This design run pairs a nanobody with a bacterial target, a Restriction system protein Mrr-like N-terminal domain-containing protein.

Target sequence: MKTKRALTDWVLEALKALGGTGMPEQVGKYIWEHHQAELESSDSLFYTWQYDIRWAVKKLRDAGKIAPGEQNRTGKPWVLVQPGRTRR

Starting nanobody: DVQLVESGGGSVQAGGSLRLSCAASGRISGSNVLAWFRQAPGKEREFVVAINRSRSKTSYADSVKGRFTISVDNAKDTVYLQMNSLKPEDTAVYYCAAYPLGGDDFLRSFYWGLGTQVTVSS

Modelled complex:
Amino acid sequence: MKTKRALTDWVLEALKALGGTGMPEQVGKYIWEHHQAELESSDSLFYTWQYDIRWAVKKLRDAGKIAPGEQNRTGKPWVLVQPGRTRR
Amino acid sequence: DVQLVESGGGSVQAGGSLRLSCAASGRISGSNVLAWFRQAPGKEREFVVAINRSRSKTSYADSVKGRFTISVDNAKDTVYLQMNSLKPEDTAVYYCAAYPLGGDDFLRSFYWGLGTQVTVSS
């Protein structure tokens, strides 16, 4: 669990904890606060995770877990796609 | 605000050497990490090497270990990448980066240079 694949799990975890929507900075803060030890025990991921988080978001978006149309631009939140409990 | 400007790129034959420089034109005292990334045509940008200035520790990508060496001249706010035994697969645009490992400004304090082209011919 010390490769950039772990970031996909951690981004989902962070967004759920943030109520389904979070700014990239909030997600990054969450990951550091909750997974710092795992990052510190990694080799390259310790240095790259802040860059690699964008790759993780892209993978989640491609998998339909993060809403489309969100960009890796400053000021844009990442939005978790809610599995359909409510279809009216 | 920090501006990073890379230089030293160029064309070289396989087995050759190049030395890249990255000059910072601002205060980098809040950036614990100085790093090099690279991007080959049609590929995602990838990590090459980083140095943690506060711990005097380095981490190299396996593909460059033993061939590339990062160093820092803190008096000049300049980071260097000595690239030896170059291979055609090292052909890429090389980007300098400066960022903190922790603290208040995750993601917003990740600064990139404009890049310098390295081409290694067979």

Residues are numbered sequentially along each chain as shown. The target's site is mostly helical, running from Pro24 to Arg54 with Ser42 in a loop. It mixes aromatic residues (Trp32, Phe46, Tyr47, Trp49, Tyr51) with acids (Glu25, Glu40, Asp43). In the starting nanobody, all three binding loops and part of the framework reach Tyr47 or its neighbours. The structures here are predictions, and the verdicts on binding are computed from them; nothing has been measured.

The opening design combines Arg55His and Phe110Leu. In the reference, the binder's Arg55 sits in the second loop, grazing the target's Glu40 and Phe46, while Phe110, late in the third loop, packs against Tyr51. Here is the predicted call for Arg55His with Phe110Leu: binding is down. The reference stays. Neither new side chain settles into a dependable position, so the contacts explain little, though leucine does give up the aromatic ring that faced Tyr51.

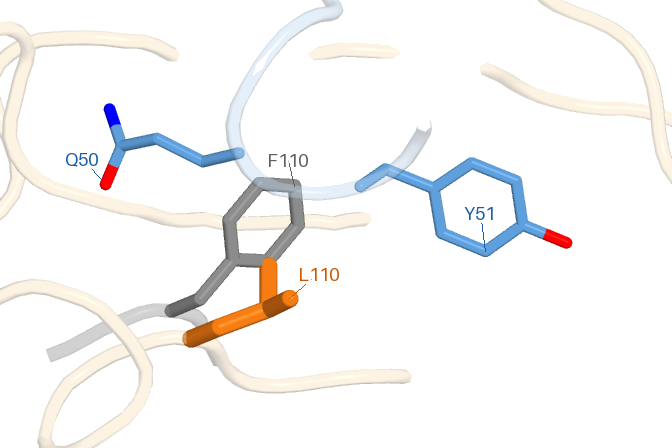
Phe110Leu in close-up, with the old side chain in gray, the new one in orange and the target's Gln50 and Tyr51 in blue. Here and below, any dashes link polar atoms that lie close in one sampled model; the text follows the consensus of the predictions, so the two can differ.

Another design pairs Val33Met in the first loop with Phe110Tyr. Val33 packs on the target's Tyr47, and Phe110 again on Tyr51. Quick pass on Val33Met with Phe110Tyr: the pair seems to hurt binding, by prediction, and the reference is unchanged. The new contacts can't be read with confidence. Tyrosine keeps the ring but adds a polar hydroxyl, which may suit this spot less well than plain phenylalanine.

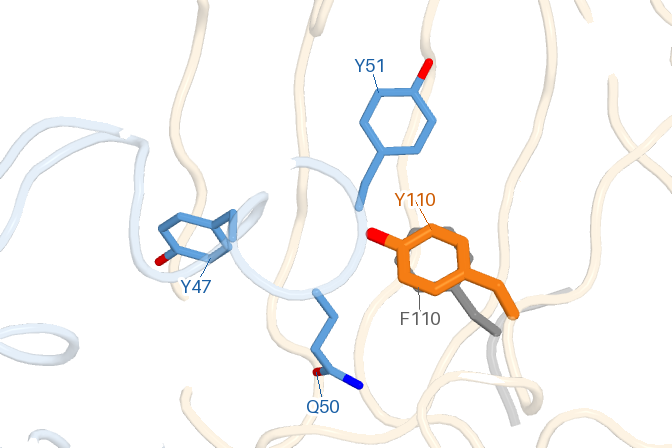
Phe110Tyr beside the target's Tyr47, Gln50 and Tyr51.

Asn52Tyr and Tyr99His come together. Asn52, in the second loop, packs on the target's Tyr47; Tyr99, in the third, uses its side chain to hydrogen-bond to that residue's backbone. The Asn52Tyr, Tyr99His variant binds the target far worse, probably, and is set aside. The model offers no reliable placement for either newcomer. One possible reason is size: tyrosine is much bulkier than asparagine.

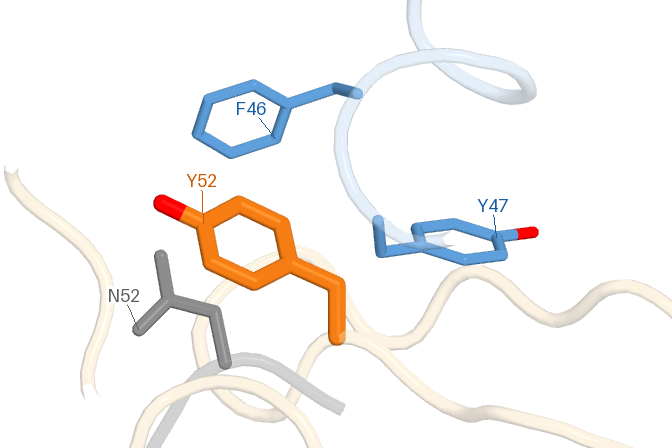
Asn52Tyr next to the target's Phe46 and Tyr47.

Now Leu101Ile and Arg108Asp, both in the third loop. Leu101 packs on the target's Phe46 and Tyr47, and Arg108 lies loosely near Glu25. The interface with the target after Leu101Ile and Arg108Asp is plausibly as stable as before, so the reference stays. Ile101 keeps both partners and adds Trp32, and the backbone of the binder's Gly102 gains a hydrogen bond to Gln50. Asp108, however, puts a negative charge near Glu25, which may offset those gains.

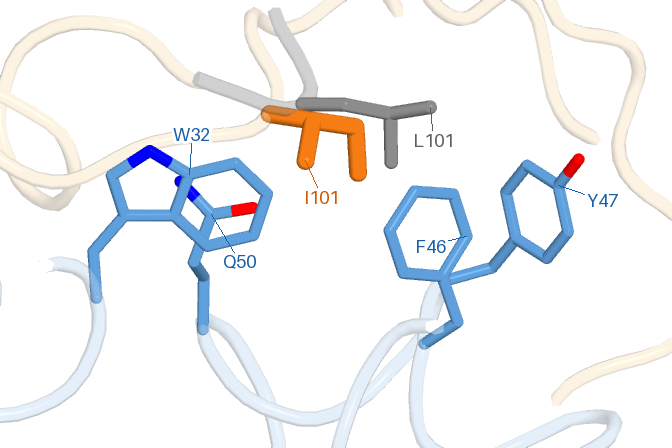
Leu101Ile among the target's Trp32, Phe46, Tyr47 and Gln50.

A triple edit follows: Ser59Asp, Gly102Ile and Phe110Glu. Ser59, at the end of the second loop, hydrogen-bonds to the target's Asp43 and packs on Tyr47. Gly102 only brushes Trp32, and Phe110 packs on Tyr51. For Ser59Asp, Gly102Ile and Phe110Glu, the predicted affinity shows a loss, and the reference holds. None of the three new side chains has a trustworthy pose. Charge offers a likely reason, since Asp59 sets an acid where serine had met the target's own Asp43.

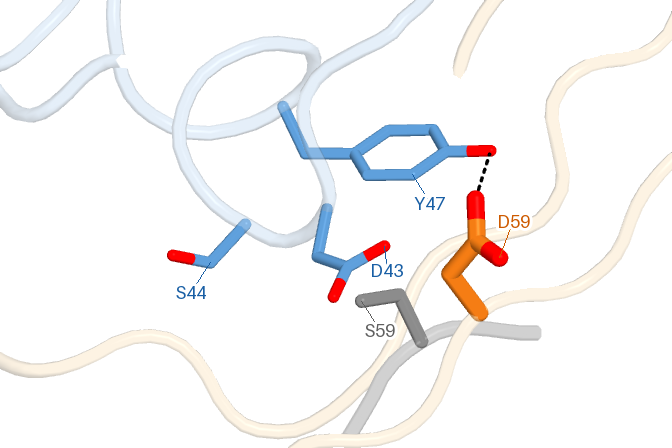
Ser59Asp near the target's Asp43, Ser44 and Tyr47.

Val33Leu is paired with Leu101Ile. Val33 packs on the target's Tyr47, and Leu101 on Phe46 and Tyr47. For the Val33Leu, Leu101Ile variant, the predicted strength of binding grows, and both edits carry forward into a new reference. Leu33 still packs on Tyr47, while Ile101 now packs on Trp32 and Phe46. Both residues remain greasy against an aromatic surface, which probably suits it, but the pair doesn't show which edit matters more.

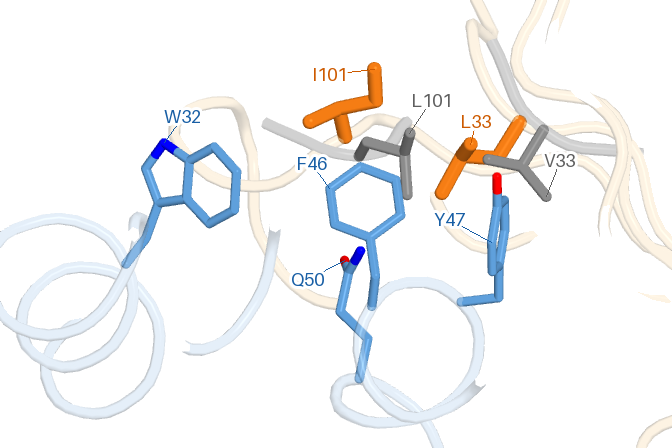
Val33Leu and Leu101Ile facing the target's Trp32, Phe46, Tyr47 and Gln50.

Asn52Phe, Gly102Val and Gly103Met make up another triple. Asn52 packs on the target's Tyr47; the two glycines sit lightly near Trp32, with Gly102 also close to Trp49 and Gln50. Here is the call for Asn52Phe, Gly102Val and Gly103Met: binding is predicted to be well down. The reference remains. No new contact is clear enough to explain the drop, though all three edits add bulk, and crowding is a fair guess.

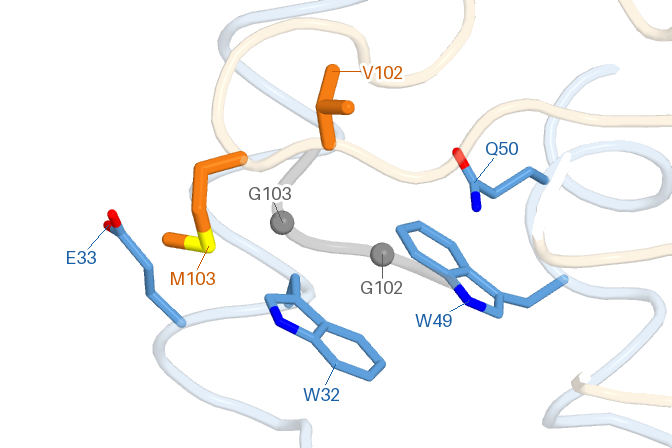
Gly102Val and Gly103Met by the target's Trp32, Glu33, Trp49 and Gln50.

Leu33Ala arrives with Lys57Arg. Leu33 packs on the target's Tyr47, and Lys57, in the second loop, lies lightly against the same residue. Quick pass on Leu33Ala with Lys57Arg: the pair seems to help binding, by prediction, and becomes the reference. Ala33 still packs on Tyr47. Arg57 forms a salt bridge with Glu40, hydrogen-bonds to the backbones of Glu40 and Ser42, and packs on Phe46 and Tyr47. Its positive charge opposite Glu40 is a likely source of the gain, though the edits aren't separated.

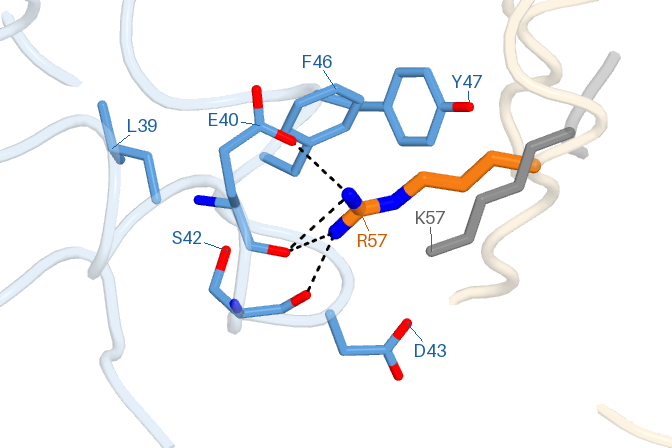
Lys57Arg with the target's Leu39, Glu40, Ser42, Asp43, Phe46 and Tyr47.

Ala50Val and Arg55Ala both touch the second loop. Ala50 packs on the target's Tyr47, while Arg55 now makes a salt bridge with Glu40 and packs on Phe46. The Ala50Val, Arg55Ala variant binds the target far worse, probably, so the reference stands. The new side chains have no firm pose, but alanine can't carry the charge that paired Arg55 with Glu40.

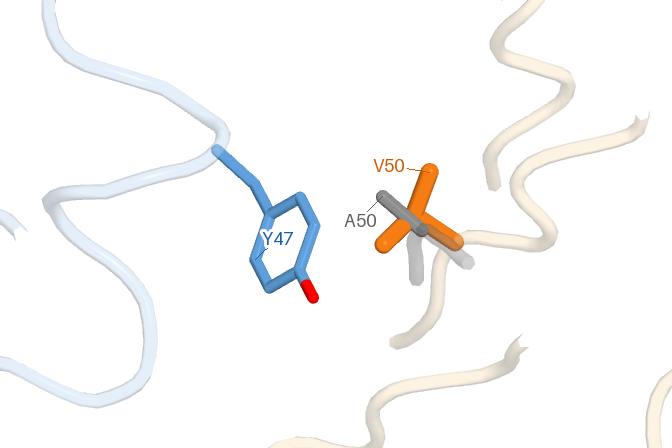
Ala50Val against the target's Tyr47.

Arg57Tyr and Ser59Phe change two neighbours. Arg57 holds the Glu40, Ser42, Phe46 and Tyr47 contacts just described. Ser59 hydrogen-bonds to Asp43 and the backbone of Ser44, and packs on Asp43 and Tyr47. The interface with the target after Arg57Tyr and Ser59Phe is plausibly far less stable, and the reference stays put. Tyr57 keeps only packing on Tyr47, and Phe59 only packing on Ser44. The likely reason is lost charge and polarity beside Glu40 and Asp43.

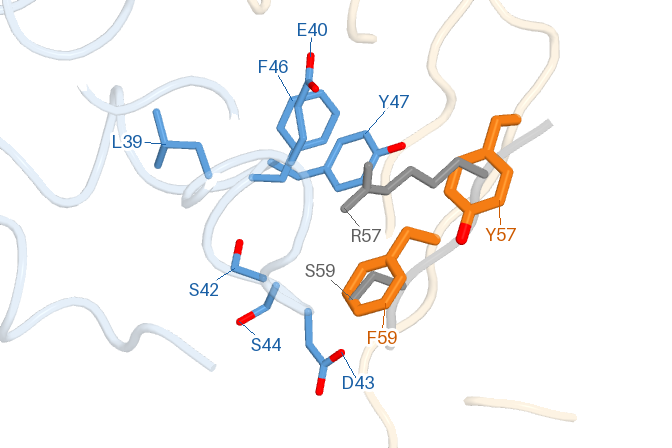
Arg57Tyr and Ser59Phe near the target's Leu39, Glu40, Ser42, Asp43, Ser44, Phe46 and Tyr47.

Ser31Asp, Asn52Leu and Asp104Arg are spread over the three loops. Ser31 has no steady target contact, Asn52 packs on Tyr47 and bonds to it through its backbone, and Asp104 sits loosely near Lys29. For Ser31Asp, Asn52Leu and Asp104Arg, the predicted affinity shows a gain, and all three join the reference. Leu52 keeps the backbone bond and packs on both Phe46 and Tyr47, a plausible benefit of swapping a polar side chain for a greasy one. Asp31 and Arg104 make no steady contact, so their share is unclear.

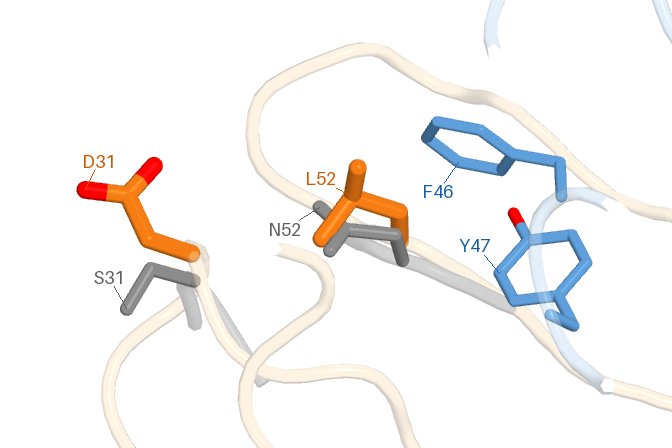
Ser31Asp and Asn52Leu, with the target's Phe46 and Tyr47.

Ile101Leu, Phe106His and Phe110Glu all alter the third loop. Ile101 packs on the target's Trp32, Phe46 and Tyr47, with backbone hydrogen bonds to Trp49 and Gln50. Phe106 packs on Pro24, Glu25, Gln50 and Ile53, and Phe110 on Gln50. For the Ile101Leu, Phe106His, Phe110Glu variant, the predicted strength of binding shrinks sharply, and the reference is kept. Leu101 loses Trp32 and the backbone bonds, while His106 and Glu110 touch nothing steadily. Trading two greasy rings for more polar side chains is a likely part of the cost.

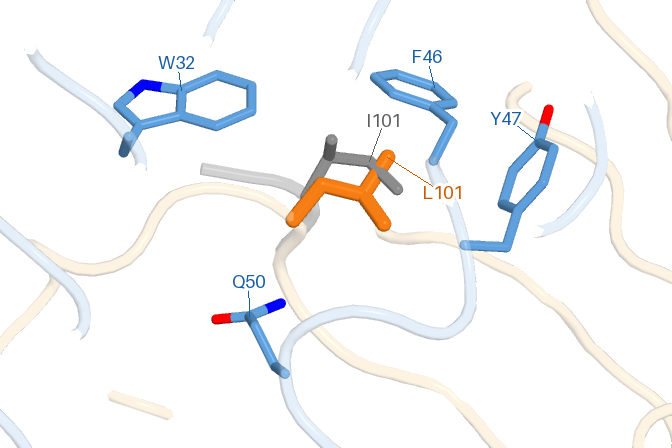
Ile101Leu among the target's Trp32, Phe46, Tyr47 and Gln50.

Leu52Tyr joins Thr58Ser in the second loop. Leu52 packs on the target's Phe46 and Tyr47 and holds its backbone bond to Tyr47; Thr58 rests lightly near Tyr47. Here is the predicted call for Leu52Tyr with Thr58Ser: binding is down, and the reference remains. Tyr52 packs on the same two residues, but the backbone bond is gone, as are Arg57's packing on Tyr47 and Ser59's bond to Ser44. Tyrosine's larger size may disturb this patch.

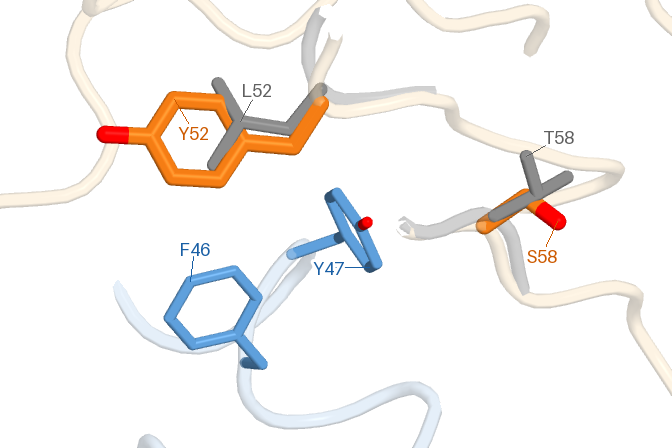
Leu52Tyr and Thr58Ser by the target's Phe46 and Tyr47.

Ala50Leu, Arg55His and Gly102Phe form a further triple. Ala50 packs on the target's Tyr47, Arg55 makes a salt bridge with Glu40, and Gly102 skims Trp32, Trp49 and Gln50. Quick pass on Ala50Leu, Arg55His and Gly102Phe: together they seem to hurt binding badly, by prediction. The reference holds. Phe102 does gain packing on Trp32 and Phe46, but His55 loses Glu40, and the binder's Ala33 and Phe47 lose their packing on Tyr47. Added bulk at position 50 may contribute.

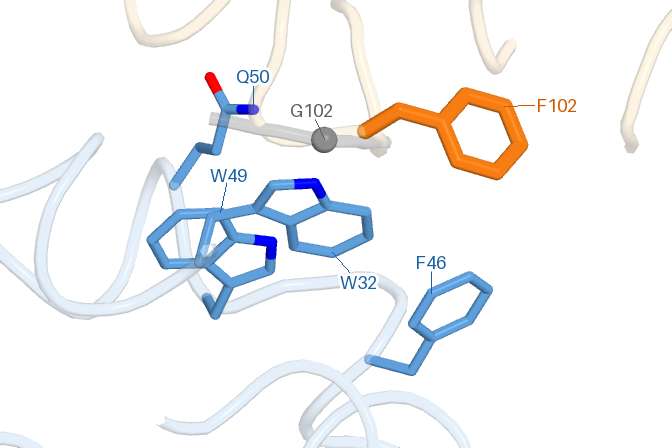
Gly102Phe beside the target's Trp32, Phe46, Trp49 and Gln50.

Arg57His is combined with Leu107Phe. Arg57 bonds with Glu40 and Ser42 and packs on Phe46 and Tyr47, while Leu107, in the third loop, packs on Gln50 and Arg54. The Arg57His, Leu107Phe variant binds the target worse, probably, and isn't adopted. His57 keeps contact with Tyr47 but loses Glu40 and Ser42; Phe107 packs on Ile53 and Arg54 instead. Histidine carries a positive charge less reliably than arginine, a likely handicap facing Glu40.

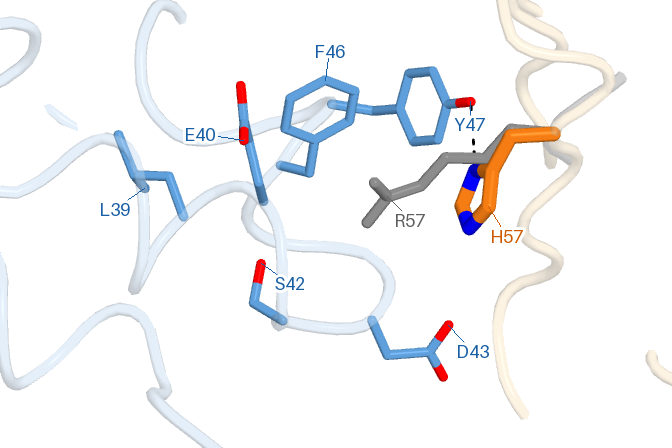
Arg57His with the target's Leu39, Glu40, Ser42, Asp43, Phe46 and Tyr47.

Arg55Asn and Arg57Ser replace both arginines that form salt bridges with the target's Glu40. The interface with the target after Arg55Asn and Arg57Ser is plausibly far less stable, so the reference is retained. Asn55 has no steady contact, and Ser57 keeps only a backbone bond to Tyr47. With neither positive charge left, Glu40 goes unanswered, which probably explains much of the drop.

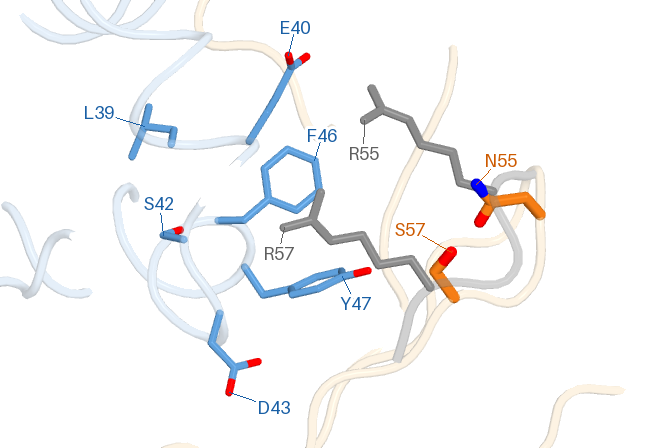
Arg55Asn and Arg57Ser near the target's Leu39, Glu40, Ser42, Asp43, Phe46 and Tyr47.

The overall best is therefore the design that brought in Ser31Asp, Asn52Leu and Asp104Arg, on top of Ala33, Arg57 and Ile101. It is predicted to bind far better than the starting nanobody.

Final nanobody: DVQLVESGGGSVQAGGSLRLSCAASGRISGDNALAWFRQAPGKEREFVVAILRSRSRTSYADSVKGRFTISVDNAKDTVYLQMNSLKPEDTAVYYCAAYPIGGRDFLRSFYWGLGTQVTVSS

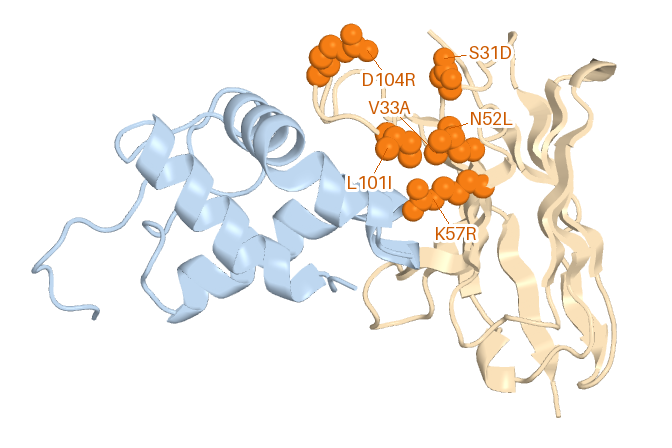
The whole final complex, with the target in pale blue, the binder in pale orange and the side chains that differ from the start as orange spheres.

What does this target want from a binder? The predictions favor a positive second loop facing Glu40: arginine at 57, supported by arginine at 55. Every replacement tried for either arginine comes out worse, though always alongside other edits. Next to them, position 59 favors a small polar serine near Asp43 and Ser44, over both an acid and a large ring.

Around Tyr47 and Phe46, greasy but modest side chains look best. Leucine at 52 is favored over tyrosine, and alanine at 50 over valine or leucine. Position 33 is less settled, since leucine and then alanine each arrive in improved designs. In the third loop, isoleucine at 101 reaches Trp32 and Phe46, though its own effect may be small. Phenylalanine is favored at 106 and 110, where polar or charged stand-ins fare poorly in combination.

The things to avoid are acids near Glu25 or Asp43, bulk at glycine 102, and any trade that leaves Glu40 without a positive partner. Several framework contacts, including Phe37, Arg45, Phe47 and Trp112, were never varied, so their importance remains untested even by prediction.